Q: The target is cell shape determination protein CcmA: MLNRKRRERHQASDDTSLIARGTVIRGDLCFRGALHLDGRVEGTIVAEGEDAMFTLSEHGQVDGEIRVPHAILNGHVTGDVWVTTRLELSAQARIDGNLRYHTLEMAAGAQINGSISREGDGGEAAAPHELPAPAETEEAVSA

The starting minibinder is: SSKLKEVRLILVEKGKPPPIIDFIVREGTVAVLGIKNGNINLRFYELKPGMTEEDAIKLFKKDFGDDFEDVKVVIVRR

Predicted complex (target, then binder):
Amino acid sequence: MLNRKRRERHQASDDTSLIARGTVIRGDLCFRGALHLDGRVEGTIVAEGEDAMFTLSEHGQVDGEIRVPHAILNGHVTGDVWVTTRLELSAQARIDGNLRYHTLEMAAGAQINGSISREGDGGEAAAPHELPAPAETEEAVSA
Amino acid sequence: SSKLKEVRLILVEKGKPPPIIDFIVREGTVAVLGIKNGNINLRFYELKPGMTEEDAIKLFKKDFGDDFEDVKVVIVRR
Repeated sequence: MLNRKRRERHQASDDTSLIARGTVIRGDLCFRGALHLDGRVEGTIVAEGEDAMFTLSEHGQVDGEIRVPHAILNGHVTGDVWVTTRLELSAQARIDGNLRYHTLEMAAGAQINGSISREGDGGEAAAPHELPAPAETEEAVSA
Repeated sequence: SSKLKEVRLILVEKGKPPPIIDFIVREGTVAVLGIKNGNINLRFYELKPGMTEEDAIKLFKKDFGDDFEDVKVVIVRR
């Protein structure tokens, strides 16, 4: 029952990147572990590792693409969001664009504007670029 | 003590596979989905005592306007 080597990186949860309010990044951002964004990213955010977690605060903004396994969004994303394992949308969350997800939890206040597609409905390799079809149903109640 | 509930929305369209939206929300949540030109607006609201589907549609129209081709409401009660 002896201690382990101390040259280790921190626990996987200790690999945390923080981007403060007022910081703007233009370009692609690749991270491991956890990324907390309170600033703005114009570009693509991509995670390495199946347990990576992206957190977008109430003040955070992304203009572009997000491709991560886990996300908690409470800010504004304009563009495409691909969350391959679990997405949580908190009360201030707003997605304007296209969402691909596997598991989605939503809080009151959250909104998605554009298209929504659940991962696995069309298979990974065969999924064409496709906008949601216009949906018109005669049994839907109009206001 | 509100519980999580799974909800499935099926958007029926002739000649195409219907898109399906599966999500998890707490009891006491109202989902309102508007359809316009192949795009959607989907927003979640807190279910207030006495709130009807008509009330939810009014909130939705305040947020997004009233030019939708179709509006669907799901009330997830406690």

A: The structures and the effects on binding discussed here are all computed predictions, not measurements.

Q: What happens when the first step changes the binder's arginine 43 to asparagine?

A: It comes out far behind in the prediction, so the starting design remains the reference, the best design so far. Arg43, on the binder's fourth strand, hydrogen bonds to the backbone of target Gly109 and rests against target Gln111. With Asn43, no reliable binding arrangement emerges. The shorter side chain may lack the reach for those contacts.

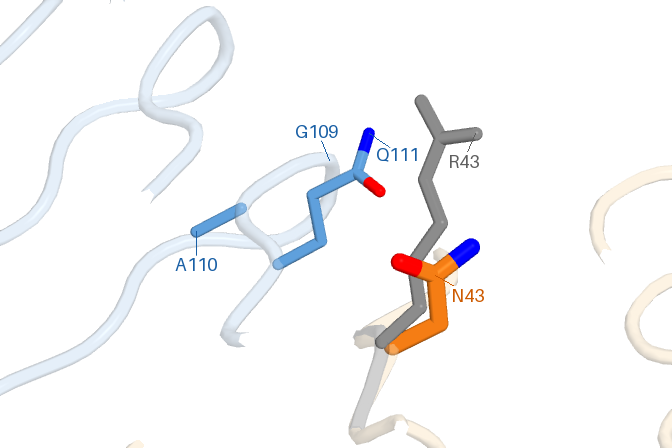
Arginine 43 to asparagine, with the old side chain in gray, the new one in orange and target Gly109, Ala110 and Gln111 in blue. The close-ups each come from a single predicted structure, whose polar contacts are dashed; the text follows the consensus of the predictions, so the two can differ.

Q: And arginine 43 to alanine?

A: This too is expected to reduce affinity greatly, and the reference stands. A methyl group cannot supply arginine's hydrogen bond, and again the binder cannot be placed with confidence. In this background, the arginine's contacts seem to matter.

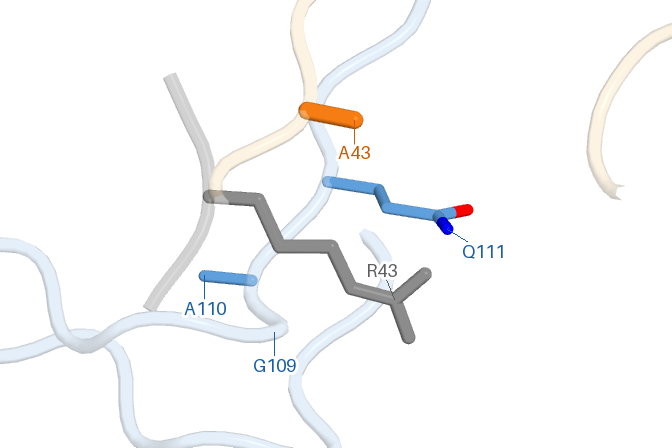
Arginine 43 to alanine, beside target Gly109, Ala110 and Gln111.

Q: What about arginine 43 to glycine with phenylalanine 44 to valine?

A: The pair comes out ahead in the prediction and becomes the reference. Gly43 only grazes target Ala110. Val44 keeps phenylalanine's backbone hydrogen bonds to target Gly109 and Ala110, and extends its packing from target Met106 to Ala107 and Ala108. The binder shifts, bringing its Leu42 against target Met106, Ile112 and Ile116. Compact, strand-favoring valine may seat this strand well enough to offset losing arginine, though the substitutions are not tested separately.

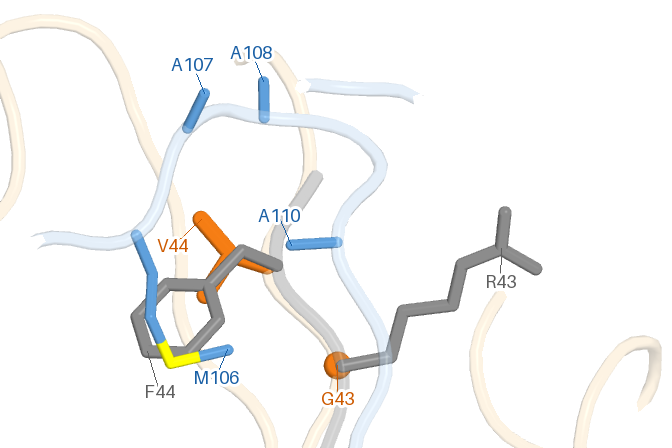
Arginine 43 to glycine and phenylalanine 44 to valine, with target Met106, Ala107, Ala108 and Ala110.

Q: How does asparagine 41 to glutamate fare alongside valine 73 to lysine?

A: Predicted affinity falls, so neither is kept. Binder Asn41 hydrogen bonds to target Asn113, whereas Glu41 merely brushes that residue and Ile112. Lys73, on the binder's fifth strand, gains a salt bridge to target Glu138 where valine had no lasting contact. The lost hydrogen bond may outweigh that gain, but the binder also moves.

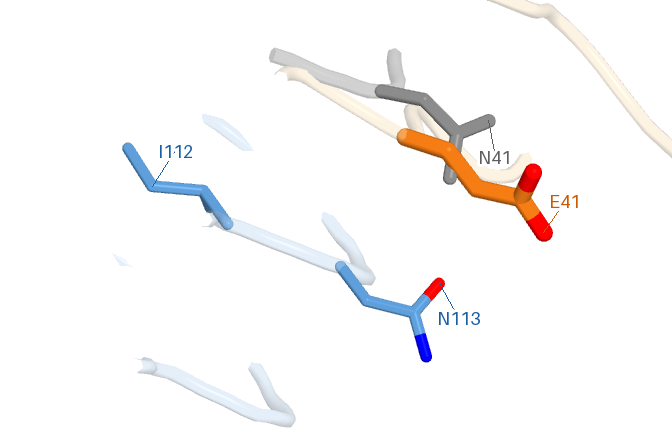
Asparagine 41 to glutamate, near target Ile112 and Asn113.

Q: Suppose the step is proline 18 to lysine plus glycine 43 to arginine?

A: That is expected to enhance affinity, and both substitutions enter the reference. Arg43 recovers its hydrogen bond to target Gly109 and its packing against Gln111. Lys18, in a binder loop, skims target Leu131, while proline had no steady partner. As the binder shifts, its Phe64 meets target Asn113, its Asp63 leaves target Gln111, and its Leu42 stops packing against target Ile112. The restored arginine is a plausible cause, although lysine may contribute.

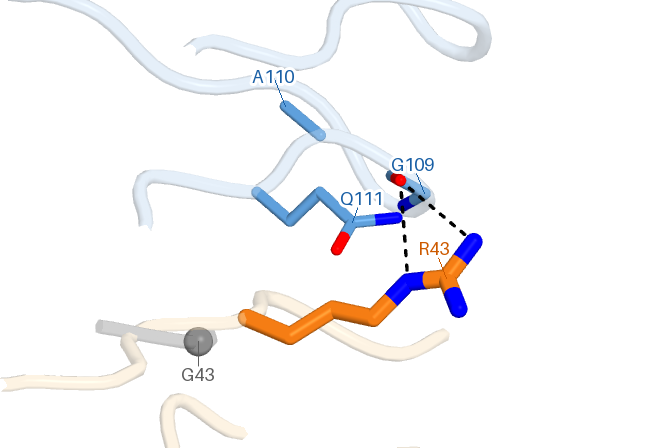
Glycine 43 to arginine, beside target Gly109, Ala110 and Gln111.

Q: What comes of isoleucine 40 to lysine and glutamate 46 to glutamine?

A: The prediction is about level, leaving the reference in place. Like isoleucine, binder Lys40 pairs its backbone with target Gly114 and leans on Ile116, presumably through the hydrocarbon part of its side chain. Binder residue 46 hardly reaches target Ala108 in either form. A shift also separates binder Phe64 from target Asn113.

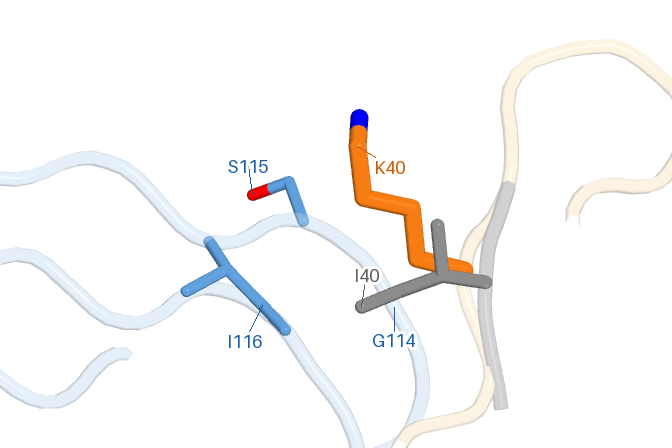
Isoleucine 40 to lysine, with target Gly114, Ser115 and Ile116.

Q: And arginine 43 to aspartate with lysine 72 to phenylalanine?

A: A large reduction in affinity is predicted, and both are dropped. Asp43 still lies against target Gln111 but loses the hydrogen bond to Gly109, as a short carboxylate cannot replace a long hydrogen bond donor. Binder Lys72 rests on target Val141, while Phe72 has only glancing contact there and at Ala140. Small gains around target Ile112 and Asn113 apparently do not compensate.

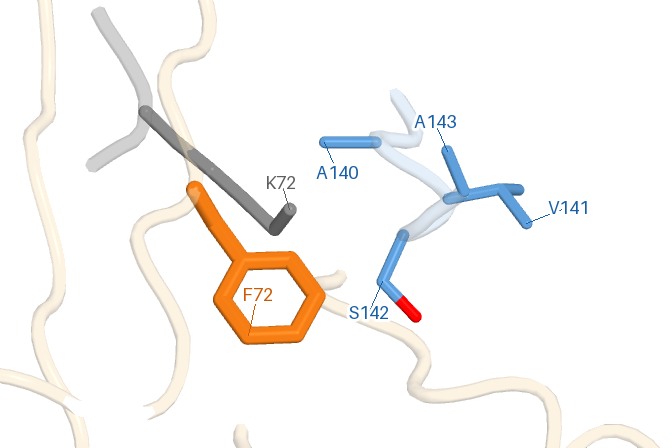
Lysine 72 to phenylalanine, near target Ala140 through Ala143.

Q: What if lysine 72 to phenylalanine comes with isoleucine 40 to tyrosine instead?

A: Expected affinity hardly changes, and the reference holds. Tyr40 preserves the backbone pairing with target Gly114 and the packing against Ile116, while Phe72 has no persistent target contact. Since Phe72 is tolerated here, Asp43 is the likelier cause of the previous loss.

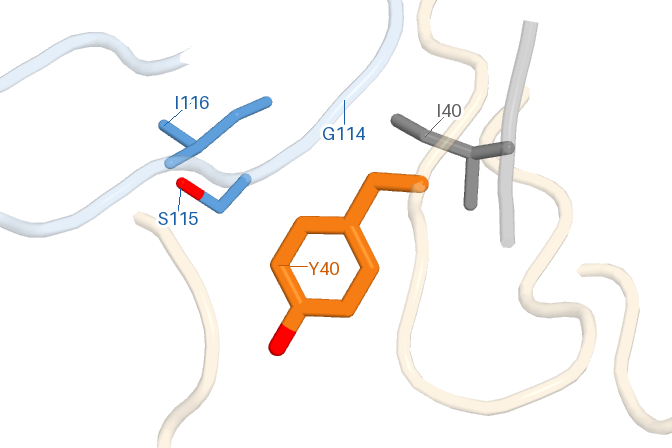
Isoleucine 40 to tyrosine, with target Gly114, Ser115 and Ile116.

Q: How about arginine 8 to valine and isoleucine 24 to tyrosine?

A: They roughly tie with the reference in the prediction and are not adopted. On the binder's first strand, Val8 exchanges arginine's faint contacts with target Ala135, Glu138 and Glu139 for packing against Pro132. On the second, Tyr24 keeps the backbone hydrogen bonds to target Leu104 and Met106 and the contact with Glu105, adding Thr103. Backbone pairing, which either residue offers, may be what counts there.

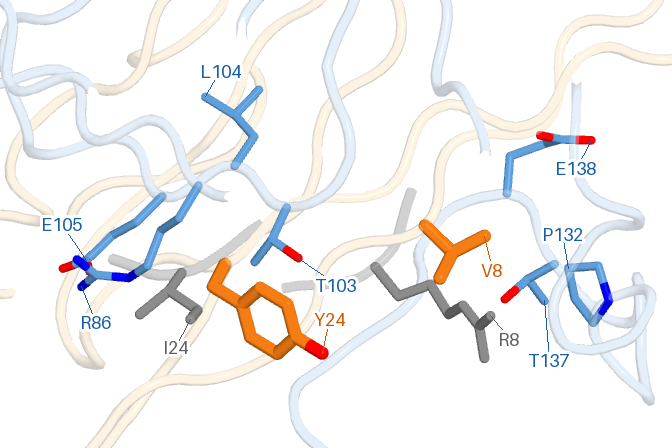
Arginine 8 to valine and isoleucine 24 to tyrosine, with target residues including Thr103, Leu104, Glu105 and Pro132.

Q: What does arginine 8 to asparagine do together with valine 44 to tyrosine?

A: The variant falls far behind in the prediction and is set aside. No trustworthy complex is modelled, so there are no new contacts to inspect. Tyrosine may fit poorly where Val44 nestles against target Met106, Ala107 and Ala108. Still, the starting design accommodates phenylalanine there, and an effect of binder Asn8 cannot be excluded.

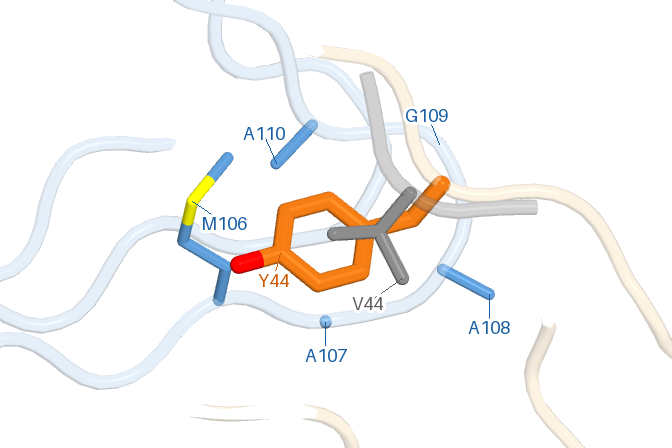
Valine 44 to tyrosine, overlaid on the reference beside target Met106 through Ala110.

Q: And proline 17 to tryptophan?

A: Predicted affinity stays about the same, so proline remains. This binder loop position has no regular contact until tryptophan reaches target Ala127, and binder Ile21 also picks up target Tyr101 and Leu104. Extra contact does not automatically improve a design.

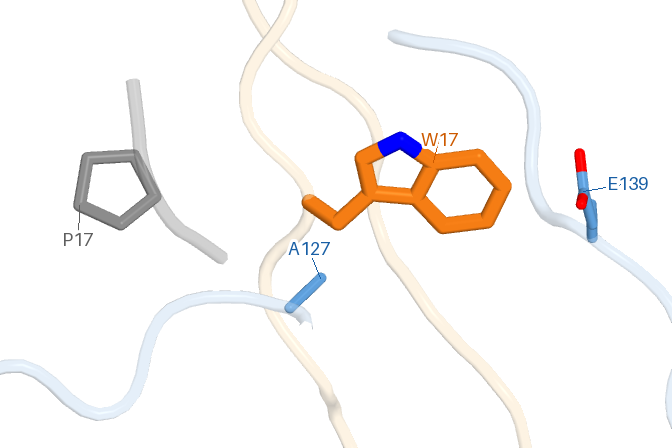
Proline 17 to tryptophan, with target Ala127 and Glu139.

Q: What follows from aspartate 22 to tryptophan plus asparagine 41 to phenylalanine?

A: Together they are expected to reduce affinity, and the reference is unchanged. Trp22 retains aspartate's backbone hydrogen bond to target Tyr101 and lies against Arg118. Phe41 touches target Asn113, but its ring cannot make asparagine's hydrogen bond, and binder Ile40 loses its packing with target Ile116. Both steps that replace Asn41 do worse, suggesting that its amide matters, though neither isolates it.

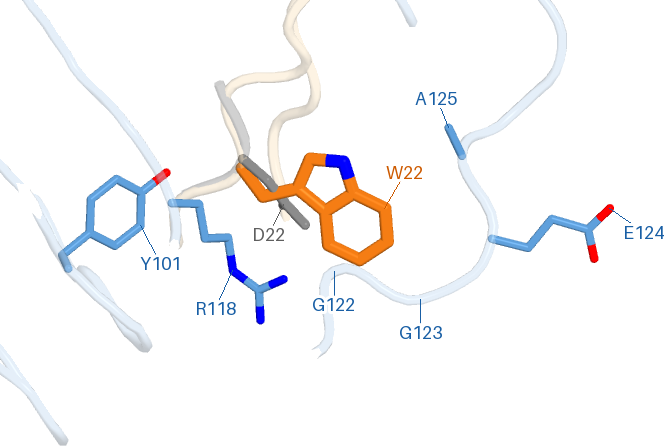
Aspartate 22 to tryptophan, near target Tyr101, Arg118 and Gly122 through Ala125.

Q: What about leucine 33 to alanine?

A: It comes out ahead in the prediction and is carried forward as the reference. Neither residue, on the binder's third strand, makes sustained contact with the target, so direct contacts do not explain the gain. The binder does shift, and the smaller side chain may let it settle differently.

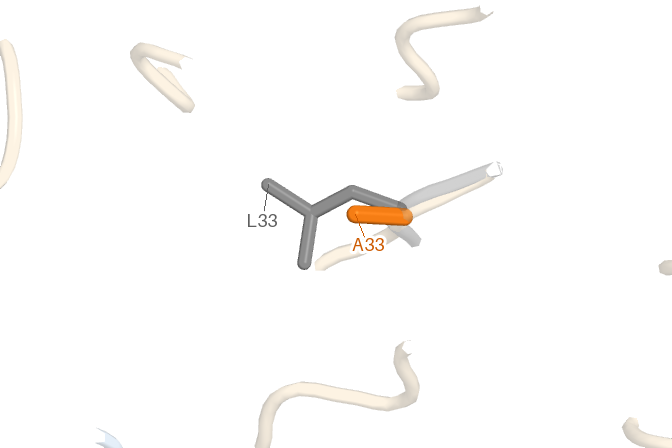
Leucine 33 to alanine, with no target residue close enough to be drawn.

Q: And glutamate 6 to aspartate?

A: There is no appreciable change in the prediction, and Glu6 stays. The substitution shortens a side chain on the binder's first strand while preserving its charge. Although the binder moves, neither version engages the target steadily.

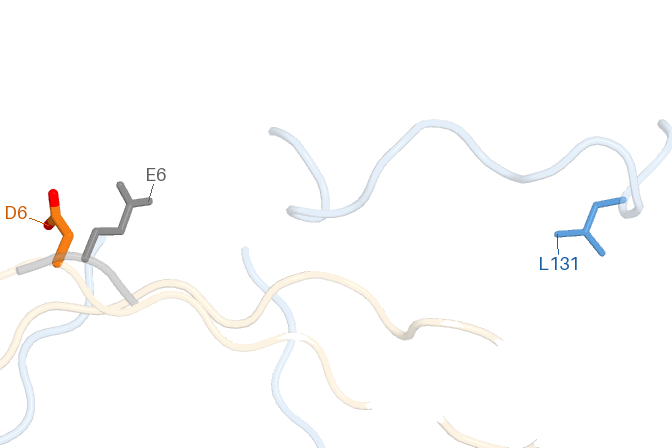
Glutamate 6 to aspartate, with target Leu131.

Q: How does glutamate 6 to aspartate fare with valine 44 to isoleucine?

A: This pair comes out about even in the prediction and is not retained. Asp6 still has no steady partner, and Ile44 reproduces valine's packing against target Met106, Ala107 and Ala108 and its backbone bonds to Gly109 and Ala110. Because Asp6 alone is neutral, these two beta-branched residues appear interchangeable here.

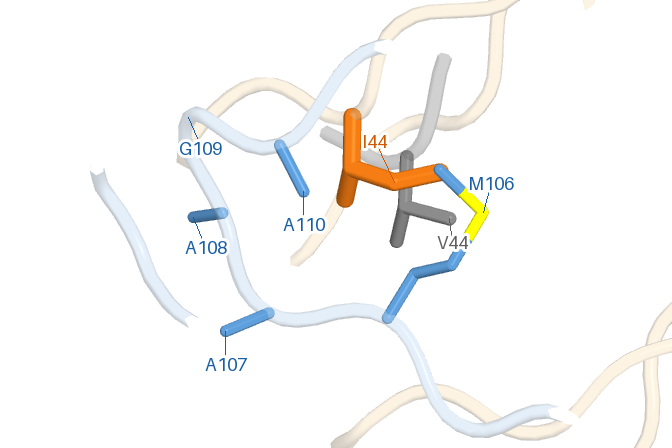
Valine 44 to isoleucine, beside target Met106 through Ala110.

Q: What happens with valine 74 to isoleucine and isoleucine 75 to alanine?

A: They are expected to reduce affinity sharply, so the reference stands. Val74, on the binder's fifth strand, sits against target Glu136, whereas Ile74 only skirts Pro132, Pro134 and Ala135. Binder residue 75 has no consistent target contact either way, but alanine might weaken the binder's own packing. The repositioned binder gains contacts, including a salt bridge from its Arg26 to target Glu105, and the cause of the loss remains uncertain.

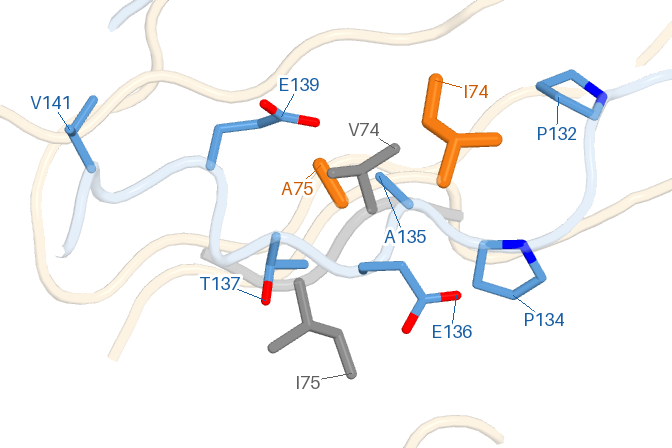
Valine 74 to isoleucine and isoleucine 75 to alanine, with target residues including Pro132, Pro134, Ala135 and Glu136.

Q: Which design is best overall?

A: It carries proline 18 to lysine, leucine 33 to alanine and phenylalanine 44 to valine, with Arg43 restored. It comes out far ahead of the start in the prediction, with a confidently modelled interface. Its sequence is: SSKLKEVRLILVEKGKPKPIIDFIVREGTVAVAGIKNGNINLRVYELKPGMTEEDAIKLFKKDFGDDFEDVKVVIVRR

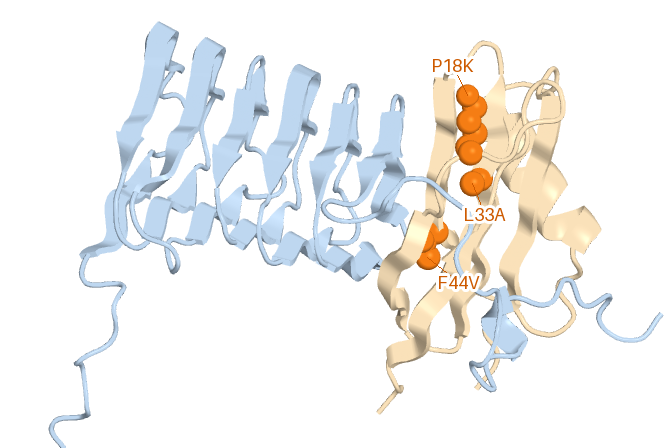
The whole final complex, with the target in pale blue, the binder in pale orange and the side chains that differ from the start as orange spheres.

Q: What does this target want from a binder?

A: The predictions favor two binder strands that pair with the target's backbone. On one, Ile24 bonds to target Leu104 and Met106, while Asp22 bonds to target Tyr101 and forms a salt bridge with Arg118. On the other, Ile40 pairs with target Gly114, Leu42 with target Ile112, and Val44 with target Gly109 and Ala110. The binder's hydrophobic Ile21, Phe23 and Leu42 together cover target Leu104, Met106 and Ile116.

Among binder side chains, the predictions favor a compact, beta-branched residue at 44, a long hydrogen bond donor such as arginine at 43, an amide at 41 and alanine over leucine at 33. Positions 24 and 40 appear more tolerant as long as their backbone pairing persists. They argue against asparagine, alanine or aspartate at 43. On the less certain evidence of paired substitutions, they also discourage tyrosine at 44, replacing Asn41, and altering Val74 and Ile75 together.